# Design review: a nanobody against a DUF2622 domain-containing protein

The target is a DUF2622 domain-containing protein from Enterobacterales.

Target sequence: MARSTFTVRVQLHEADWAQYEKLHAKMEESGYARQVTAESGTTYFLPDGEFSIRSSRQEGEIADEVITIANGVKDNACAVVTKSAGRAIRGLRKA

Starting nanobody: QVQLVESGGGSVQAGGSLRLSCAASGQLSSSYSLGWFRQAPGKEREGVAALSRYYGRTYYADSVKGRFTVSLDNAKNTVYLQMNSLKPEDTALYYCAAGFFSSSGGWDPSDVDYWGQGTQVTVSA

Predicted starting complex, target first:
């Protein structure tokens, strides 16, 4: 199975900064990156609640894992998993 | 796997200074807040100081504000506690910790995922 790049967006409803920090740590522990490296070699933070992963899994399998992690941080989370054909970034904070 | 290793503890007279260091090794996510707890004999472990590196937030216990400063060296994945104007009441076993702030902004033991083994600080009158 070929590996693809997925962009993952998680929203925690009515969450504060501390809950997003916990989300970021728990997602990173499961292999989801909070940073991306541009072609220039510079590494940037993705927006809060956004992640990148390379995987051979299907979008639905990734979404099931992601929503389980997110609900462990705060109930009633939502997520979108997109198989990326390419990405562009603007305005992100350098890591 | 994840290990937190404290150093810099020791004995000092009241009014003195010490600097504690804690090196985080292993695969600790950079999203963890890093900080310090302490436990005096017969007392519960209490939060001392902590830093959220992405959001730039800090915690200090009221008893240490103005005297202690927490800082981080991202390149070395090392958190420091600069302790100035030490008092006998600061005598305790100091633990490095990796965890999260509470929603109220507290630094509580129940929110800690990884503990160091502790380093002793003794302050003589």
């Amino acid at each position: 199975m070929a590996r693809s790049t997925f962009t993952v967006r998680v929203q925690l409803h009515e969450a504060d900064w501390a809950q997003y920090e916990k989300l970021h740590a728990k997602m990173e522990e499961s292999g989801y990156a909070r940073q991306v490296t541009a072609e220039s070699g510079t590494t940037y933070f993705l927006p809060d609640g956004e992640f990148s992963i390379r995987s051979s899994r299907q979008e639905g399998e990734i979404a099931d894992e992601v929503i389980t992690i997110a609900n462990g941080v705060k109930d009633n989370a939502c997520a979108v998993v997109t198989k990326s054909a390419g990405r562009a970034i603007r305005g992100l904070r350098k890591a | 796997q994840v290990q937190l290793v404290e150093s810099g503890g020791g004995s000092v007279q009241a009014g003195g200074s010490l600097r504690l260091s804690c090196a985080a090794s292993g695969q600790l996510s950079s999203s963890y807040s890093l900080g310090w707890f302490r436990q005096a004999p017969g007392k519960e472990r209490e939060g001392v100081a902590a830093l959220s590196r992405y959001y730039g937030r800090t915690y200090y216990a009221d008893s240490v504000k103005g005297r202690f400063t927490v800082s981080l060296d991202n390149a070395k994945n090392t958190v420091y506690l600069q302790m100035n104007s030490l008092k006998p009441e600061d005598t305790a076993l100091y633990y490095c910790a990796a965890g999260f702030f509470s929603s109220s902004g507290g630094w509580d033991p129940s929110d800690v995922d990884y503990w160091g083994q502790g380093t002793q600080v003794t302050v003589s009158a």

Structures and binding effects alike are computed, not measured, and could be wrong. Residues are numbered sequentially along each chain as shown.

## 1. S52A

This round changes one CDR2 residue of the starting design. The binder's Ser52 packs on the target's Trp17 and hydrogen-bonds to its Glu21. The mutation to alanine removes the hydroxyl and keeps the side chain small.

The predicted effect is neutral, and the starting design remains the running best. Ala52 still packs on Trp17 but has no bond to Glu21. That bond probably adds little here, since its loss costs almost nothing in the model.

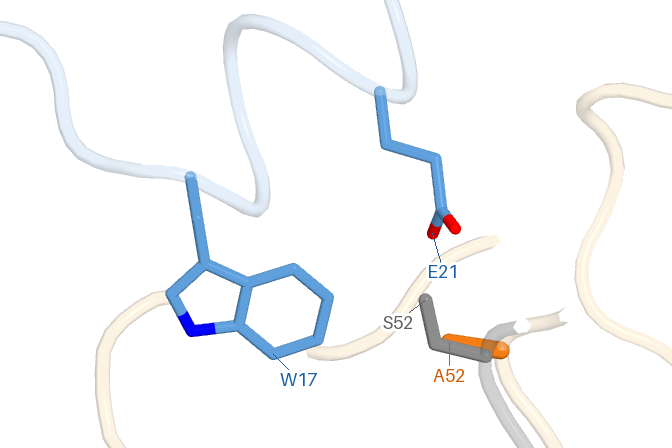
S52A in CDR2, with the old side chain in gray, the new one in orange and the target's Trp17 and Glu21 in blue. The close-ups each come from a single predicted structure, whose polar contacts are dashed; the text follows the consensus of the predictions, so the two can differ.

## 2. Y32F/Y54F/D111R

Three mutations go onto the starting design together. In CDR1, Tyr32 packs on the target's Ala25 and Glu29 and hydrogen-bonds to Glu29. In CDR2, Tyr54 packs on Phe45 and Arg93, and its backbone bonds to Arg93. In CDR3, Asp111 has no steady contact with the target. Both tyrosines lose only a hydroxyl, while Asp111 swaps a negative charge for a positive one.

The combination is predicted to destabilize the complex strongly, so it is not carried forward. The model no longer places any of the three new residues with confidence. Losing the Tyr32 hydroxyl, and with it a polar partner for Glu29, is one possible cause, but this round cannot separate the three mutations.

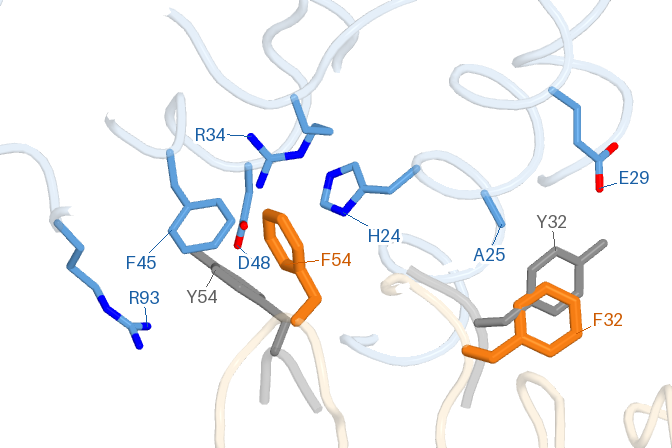
Y32F and Y54F, drawn with target residues His24, Ala25, Glu29, Arg34, Phe45, Asp48 and Arg93.

## 3. Y114K

Tyr114, late in CDR3, hydrogen-bonds to the target's Glu29. The mutation to lysine, again on the starting design, replaces an aromatic ring and hydroxyl with a flexible, positively charged chain.

The mutation is computed to be unfavorable, and the running best does not change. Lys114 has no reliably modelled contact. Its charge should in principle suit an acidic partner, so charge alone does not explain the loss, and the contacts give no clearer reason.

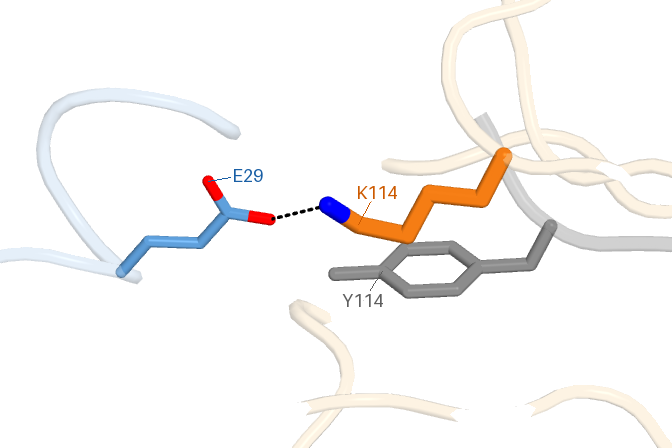
Y114K in CDR3, facing the target's Glu29.

## 4. S52K/Y55R/F101M

This round puts two positive charges into CDR2 and alters one CDR3 aromatic of the starting design. Ser52 packs on Trp17 and hydrogen-bonds to Glu21. Tyr55 packs on Trp17, Glu21 and Asp48, with a hydrogen bond to Asp48. Phe101 packs on Trp17.

The modelled interface deteriorates, and the design is set aside. None of the three replacements settles into a trustworthy position. All three original residues touch Trp17, so swapping compact or aromatic groups there for long, flexible ones may weaken the packing. Which mutation matters most is unknown.

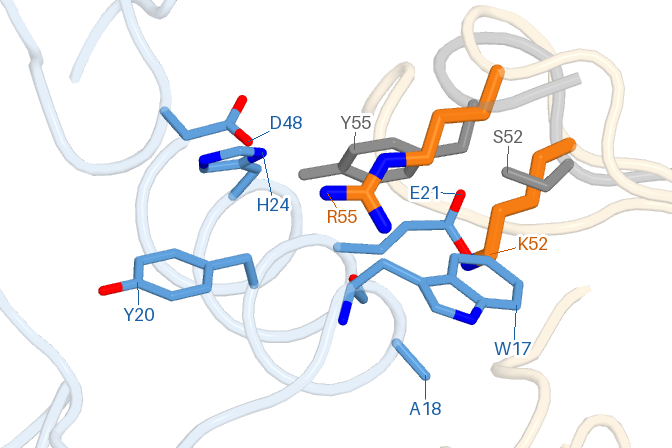
S52K and Y55R, laid onto the earlier design's pose, with target residues Trp17, Ala18, Tyr20, Glu21, His24 and Asp48.

## 5. Y114A

Position 114 of the starting design changes once more, this time to alanine. As before, the residue being replaced is the tyrosine that hydrogen-bonds to the target's Glu29. Alanine removes both the ring and the hydroxyl.

The result is a predicted loss, and the starting design stays in place. The contact with Glu29 is not recovered in any dependable form. Alanine's side chain cannot hydrogen-bond, which probably accounts for at least part of the loss.

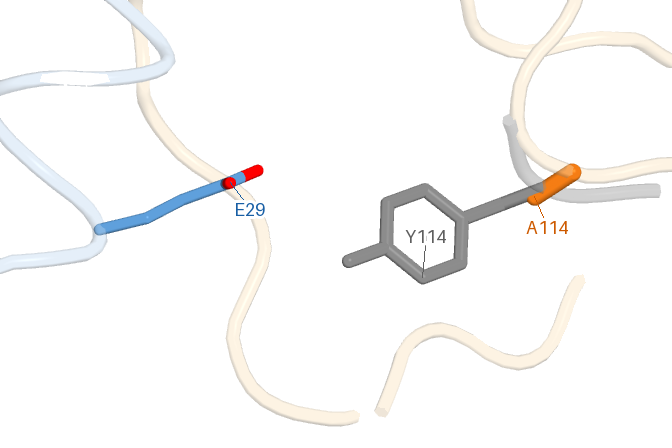
Y114A in CDR3, beside the target's Glu29.

## 6. S30P/S33F/Y55S

Two CDR1 mutations and one in CDR2 are made together on the starting design. Ser30 only grazes the target's Glu28. Ser33 hydrogen-bonds to Glu21. Tyr55 packs on Trp17, Glu21 and Asp48 and hydrogen-bonds to Asp48. The set stiffens one serine to proline, enlarges another to phenylalanine, and shrinks the tyrosine to serine.

The complex is predicted to be strongly destabilized, and the mutations are dropped. The model has no firm placement for any of the new residues. Phenylalanine cannot replace the polar contact with Glu21, and serine offers far less surface to Trp17; either could contribute, but neither is isolated here.

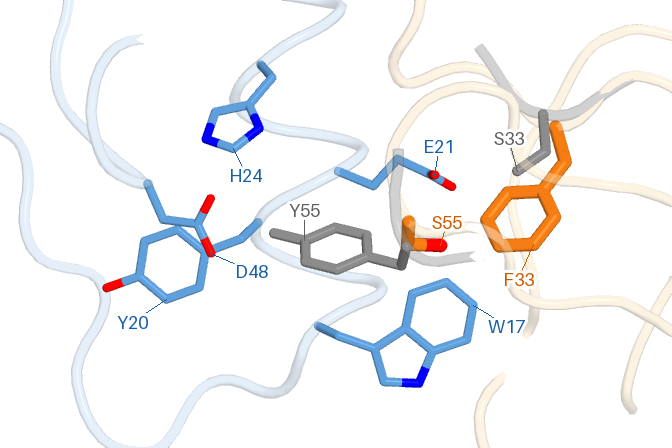
S33F and Y55S, laid onto the earlier design's pose, with target residues Trp17, Tyr20, Glu21, His24 and Asp48.

## 7. S31H

A single CDR1 mutation is made on the starting design. Ser31 packs on the target's His24 and Ala25 and hydrogen-bonds to Glu28. Histidine is larger, aromatic and still polar.

This one is predicted to stabilize the complex, and S31H becomes part of the running best. His31 keeps its packing on His24 and Ala25 and adds Glu21, while the bond to Glu28 goes. Elsewhere, Ser33 loses its hydrogen bond to Glu21 and Tyr55 its packing on Asp48. The larger side chain likely covers more of the helix, enough to outweigh those losses.

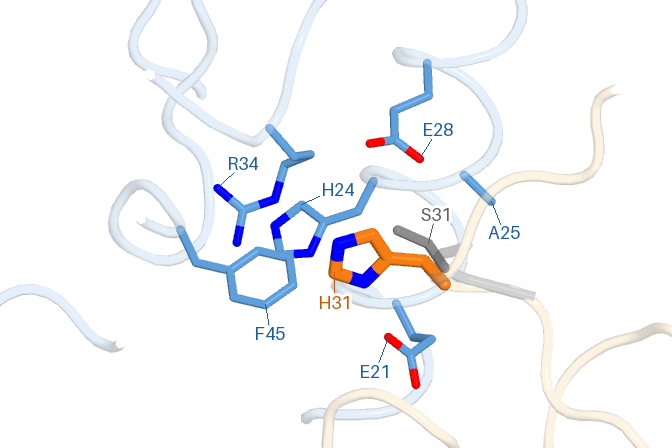
S31H in CDR1, with target residues Glu21, His24, Ala25, Glu28, Arg34 and Phe45.

## 8. R53E/Y54N/F100W

Working from the S31H design, this round makes two CDR2 mutations and one in CDR3. Arg53 has no steady target contact. Tyr54 packs on Phe45 and Arg93, with a backbone hydrogen bond to Arg93. Phe100 packs on Glu21, Lys22, Ala25 and Lys26. The changes reverse a charge, replace an aromatic with a small polar group, and enlarge another aromatic.

The combination is computed to be strongly unfavorable, and the S31H design is retained. None of the three new side chains has a dependable pose. Asparagine is a poor substitute for an aromatic ring against Phe45, and tryptophan may be too bulky at position 100, but the blame cannot be divided.

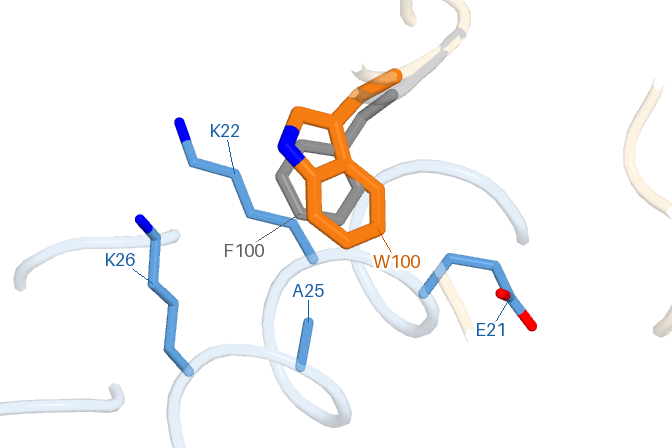
F100W in CDR3, with target residues Glu21, Lys22, Ala25 and Lys26.

## 9. Y32F

Here Y32F is made alone on the S31H design. Tyr32 packs on Ala25 and Glu29 and now hydrogen-bonds to both Lys26 and Glu29. Phenylalanine keeps the ring and removes the hydroxyl.

The modelled interface deteriorates sharply, so Tyr32 stays. Phe32 is not placed with confidence. Since the ring is preserved, the likely cause is the missing hydroxyl, which leaves charged Lys26 and Glu29 without their polar partner.

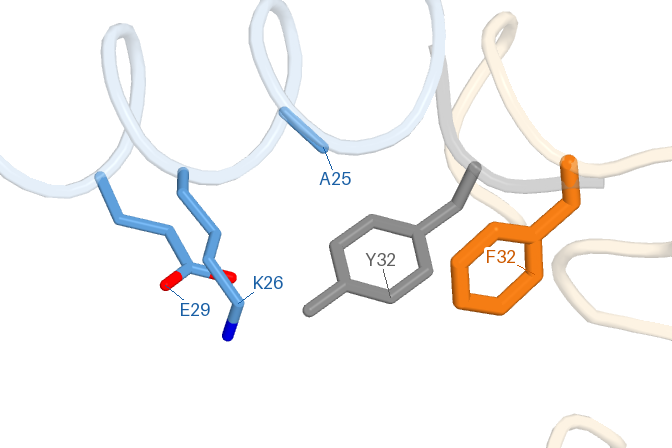
Y32F in CDR1, with target residues Ala25, Lys26 and Glu29.

## 10. Y32F/Y54F/R57K

Two hydroxyl removals are joined by a change that keeps a positive charge, all on the S31H design. Tyr32 makes the contacts just described. Tyr54 packs on Phe45 and Arg93 and bonds to Arg93 through its backbone. Arg57, also in CDR2, packs on Trp17.

The predicted loss is again large, and nothing is carried forward. The model is unsure of all three new residues. Y32F is enough on its own to explain a loss of this size, so the round says little about Y54F or R57K.

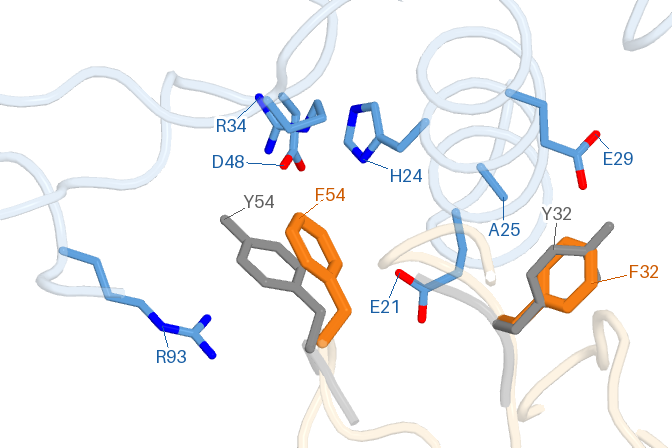
Y32F and Y54F, laid onto the earlier design's pose, with target residues Glu21, His24, Ala25, Glu29, Arg34, Asp48 and Arg93.

## 11. S33T/F100L/S103Y

One CDR1 and two CDR3 mutations are made on the S31H design. Ser33 now has only a marginal contact with Glu21. Phe100 packs on Glu21, Lys22, Ala25 and Lys26. Ser103 hydrogen-bonds to Asp16.

Together they are predicted to destabilize the complex strongly, and the running best stands. No replacement has a reliable pose. Leucine is greasy but lacks the flat ring of Phe100, which may matter on this broad contact; the other two mutations could also contribute.

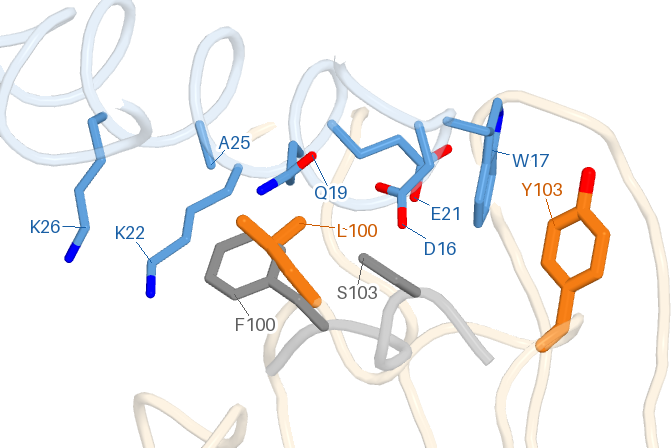
F100L and S103Y in CDR3, with target residues Asp16, Trp17, Gln19, Glu21, Lys22, Ala25 and Lys26.

## 12. F100G

Phe100 is now changed alone, still on the S31H design. Its ring packs on Glu21, Lys22, Ala25 and Lys26; glycine has no side chain with which to do so.

The mutation is computed to be highly unfavorable and is rejected. Gly100 has no settled position in the model. The simplest inference is that the phenylalanine's bulk is needed to cover this stretch of helix.

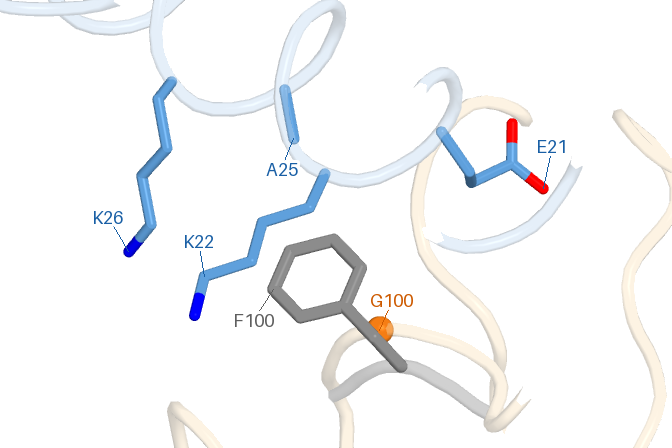
F100G, laid onto the earlier design's pose, with target residues Glu21, Lys22, Ala25 and Lys26.

## 13. R57V

Arg57 packs on the target's Trp17 in the S31H design. Valine is shorter, uncharged and hydrophobic.

The modelled interface improves, and R57V joins S31H in the running best. Val57 keeps the contact with Trp17. Nearby, Tyr54 gains packing on Glu21, while Ser52 loses its hydrogen bond to that residue. A compact hydrophobic group probably suits the tryptophan better than a charged chain.

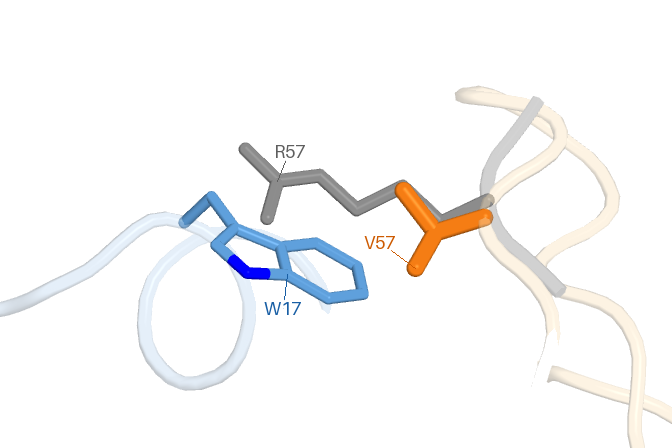
R57V in CDR2, against the target's Trp17.

## 14. D113K

On the design with S31H and R57V, a charge is reversed in CDR3. Asp113 forms a salt bridge with the target's Lys26. Lysine puts a positive charge in its place.

The complex is predicted to be strongly destabilized, and Asp113 is kept. Lys113 does find a new salt bridge, with Glu29, but Tyr114 loses its hydrogen bond to that same residue. The new pairing probably cannot make up for losing the match with Lys26, which now faces a like charge.

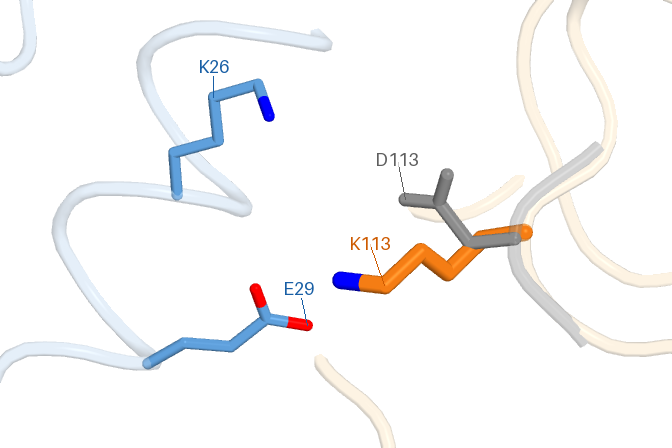
D113K in CDR3, with the target's Lys26 and Glu29.

## 15. S29G

Ser29, in CDR1, packs on Ala25 and Glu28 and hydrogen-bonds to Glu28. Glycine strips away the side chain, with the rest of the running best unchanged.

A large predicted loss follows, and the mutation is discarded. Gly29 makes no contact the model can support. Losing a small polar group beside an acidic residue is the likely reason, though the added backbone flexibility of glycine may also count.

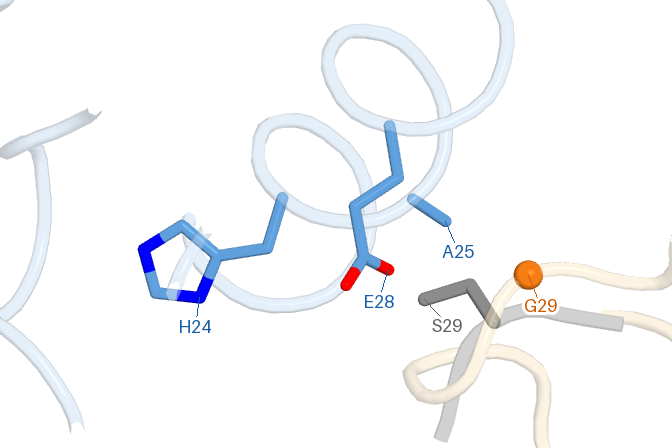
S29G in CDR1, with target residues His24, Ala25 and Glu28.

## 16. F101L

Phe101, in CDR3, packs on Trp17 in the running best. Leucine remains hydrophobic but gives up the aromatic ring.

The mutation is computed to be unfavorable, so the phenylalanine remains. Leu101 makes only slight contact with Trp17 and Ala18. Ser103 gains packing on Asp16, but Ser52 loses its packing on Trp17. An aromatic ring probably covers the tryptophan better than leucine does.

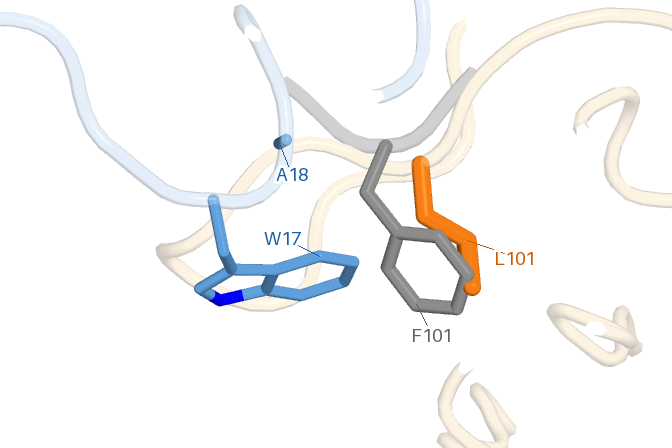
F101L in CDR3, with the target's Trp17 and Ala18.

## 17. S52A/Y54F/Y55P

Three CDR2 mutations go onto the design with S31H and R57V. Ser52 packs on Trp17. Tyr54 packs on Glu21, Phe45 and Arg93, with a backbone hydrogen bond to Arg93. Tyr55 packs on Trp17 and Glu21 and hydrogen-bonds to Asp48. The set removes three hydroxyls and brings in a rigid proline.

The combination is predicted to stabilize the complex, and all three mutations are carried forward. Ala52 and Pro55 keep their packing on Trp17, and Phe54 keeps Phe45, while the contacts with Glu21, Arg93 and Asp48 disappear. A less polar CDR2 may suit these two aromatics better, but the gain belongs to the set, not to any one member.

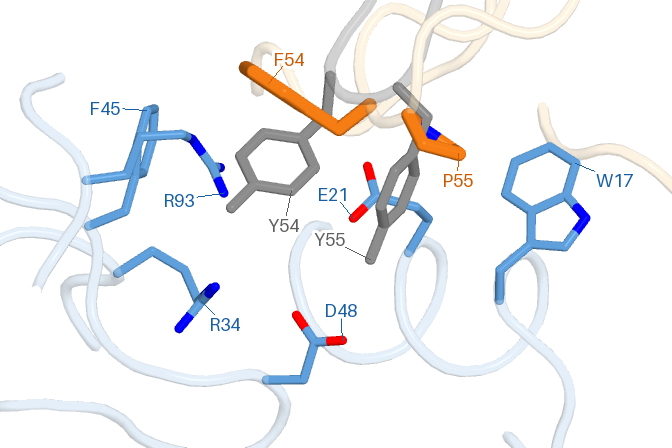
Y54F and Y55P in CDR2, with target residues Trp17, Glu21, Arg34, Phe45, Asp48 and Arg93.

## The final design

The overall best carries S31H, S52A, Y54F, Y55P and R57V, and is predicted to be far better than the starting design.

Final nanobody: QVQLVESGGGSVQAGGSLRLSCAASGQLSSHYSLGWFRQAPGKEREGVAALARFPGVTYYADSVKGRFTVSLDNAKNTVYLQMNSLKPEDTALYYCAAGFFSSSGGWDPSDVDYWGQGTQVTVSA

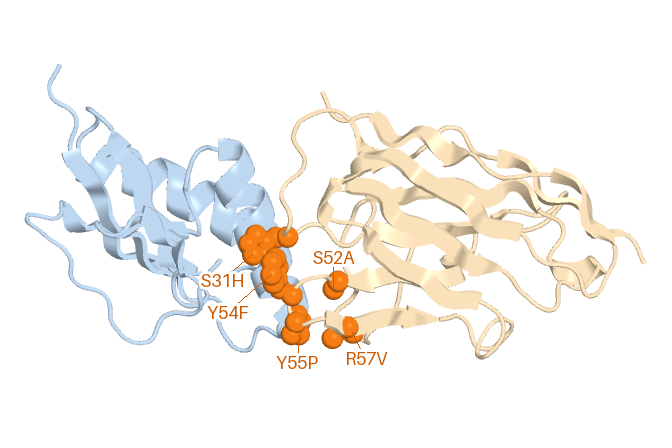
The whole final complex, with the target in pale blue, the binder in pale orange, and the side chains that differ from the start as orange spheres.

## What this target wants from a binder

The predictions favor a binder that lays hydrophobic groups on Trp17 and meets the charged helix beyond it with matched polar ones.

Around Trp17, CDR2 does well with compact, uncharged side chains: valine at 57, and alanine at 52 with proline at 55. Phenylalanine at 54 covers Phe45. Alanine at 52 is neutral alone, while the changes at 54 and 55 are supported only as part of a set. Phe101 completes the contact with Trp17 and is best left aromatic, as leucine is predicted to be worse.

Phe100 should stay too. Glycine there is strongly unfavorable alone, and leucine and tryptophan appear only in losing combinations, so they are doubtful rather than excluded.

Along the helix, the polar side chains need more exact matching. Tyr32 needs its hydroxyl near Glu29, Ser29 needs its side chain by Glu28, and Asp113 needs its negative charge opposite Lys26. Histidine at 31 is favored over serine, reaching Glu21, His24 and Ala25. Tyr114 is also worth keeping, since both lysine and alanine are predicted to be worse, even though its bond to Glu29 is not among the final design's modelled contacts.

The main things to avoid are stripping side chains from CDR1 or CDR3 contacts, reversing the charge at 113, and assuming that every hydrogen bond matters equally. Those from Ser52 and Tyr55 can go in the winning combination; the loss of the Tyr32 hydroxyl is predicted to be costly.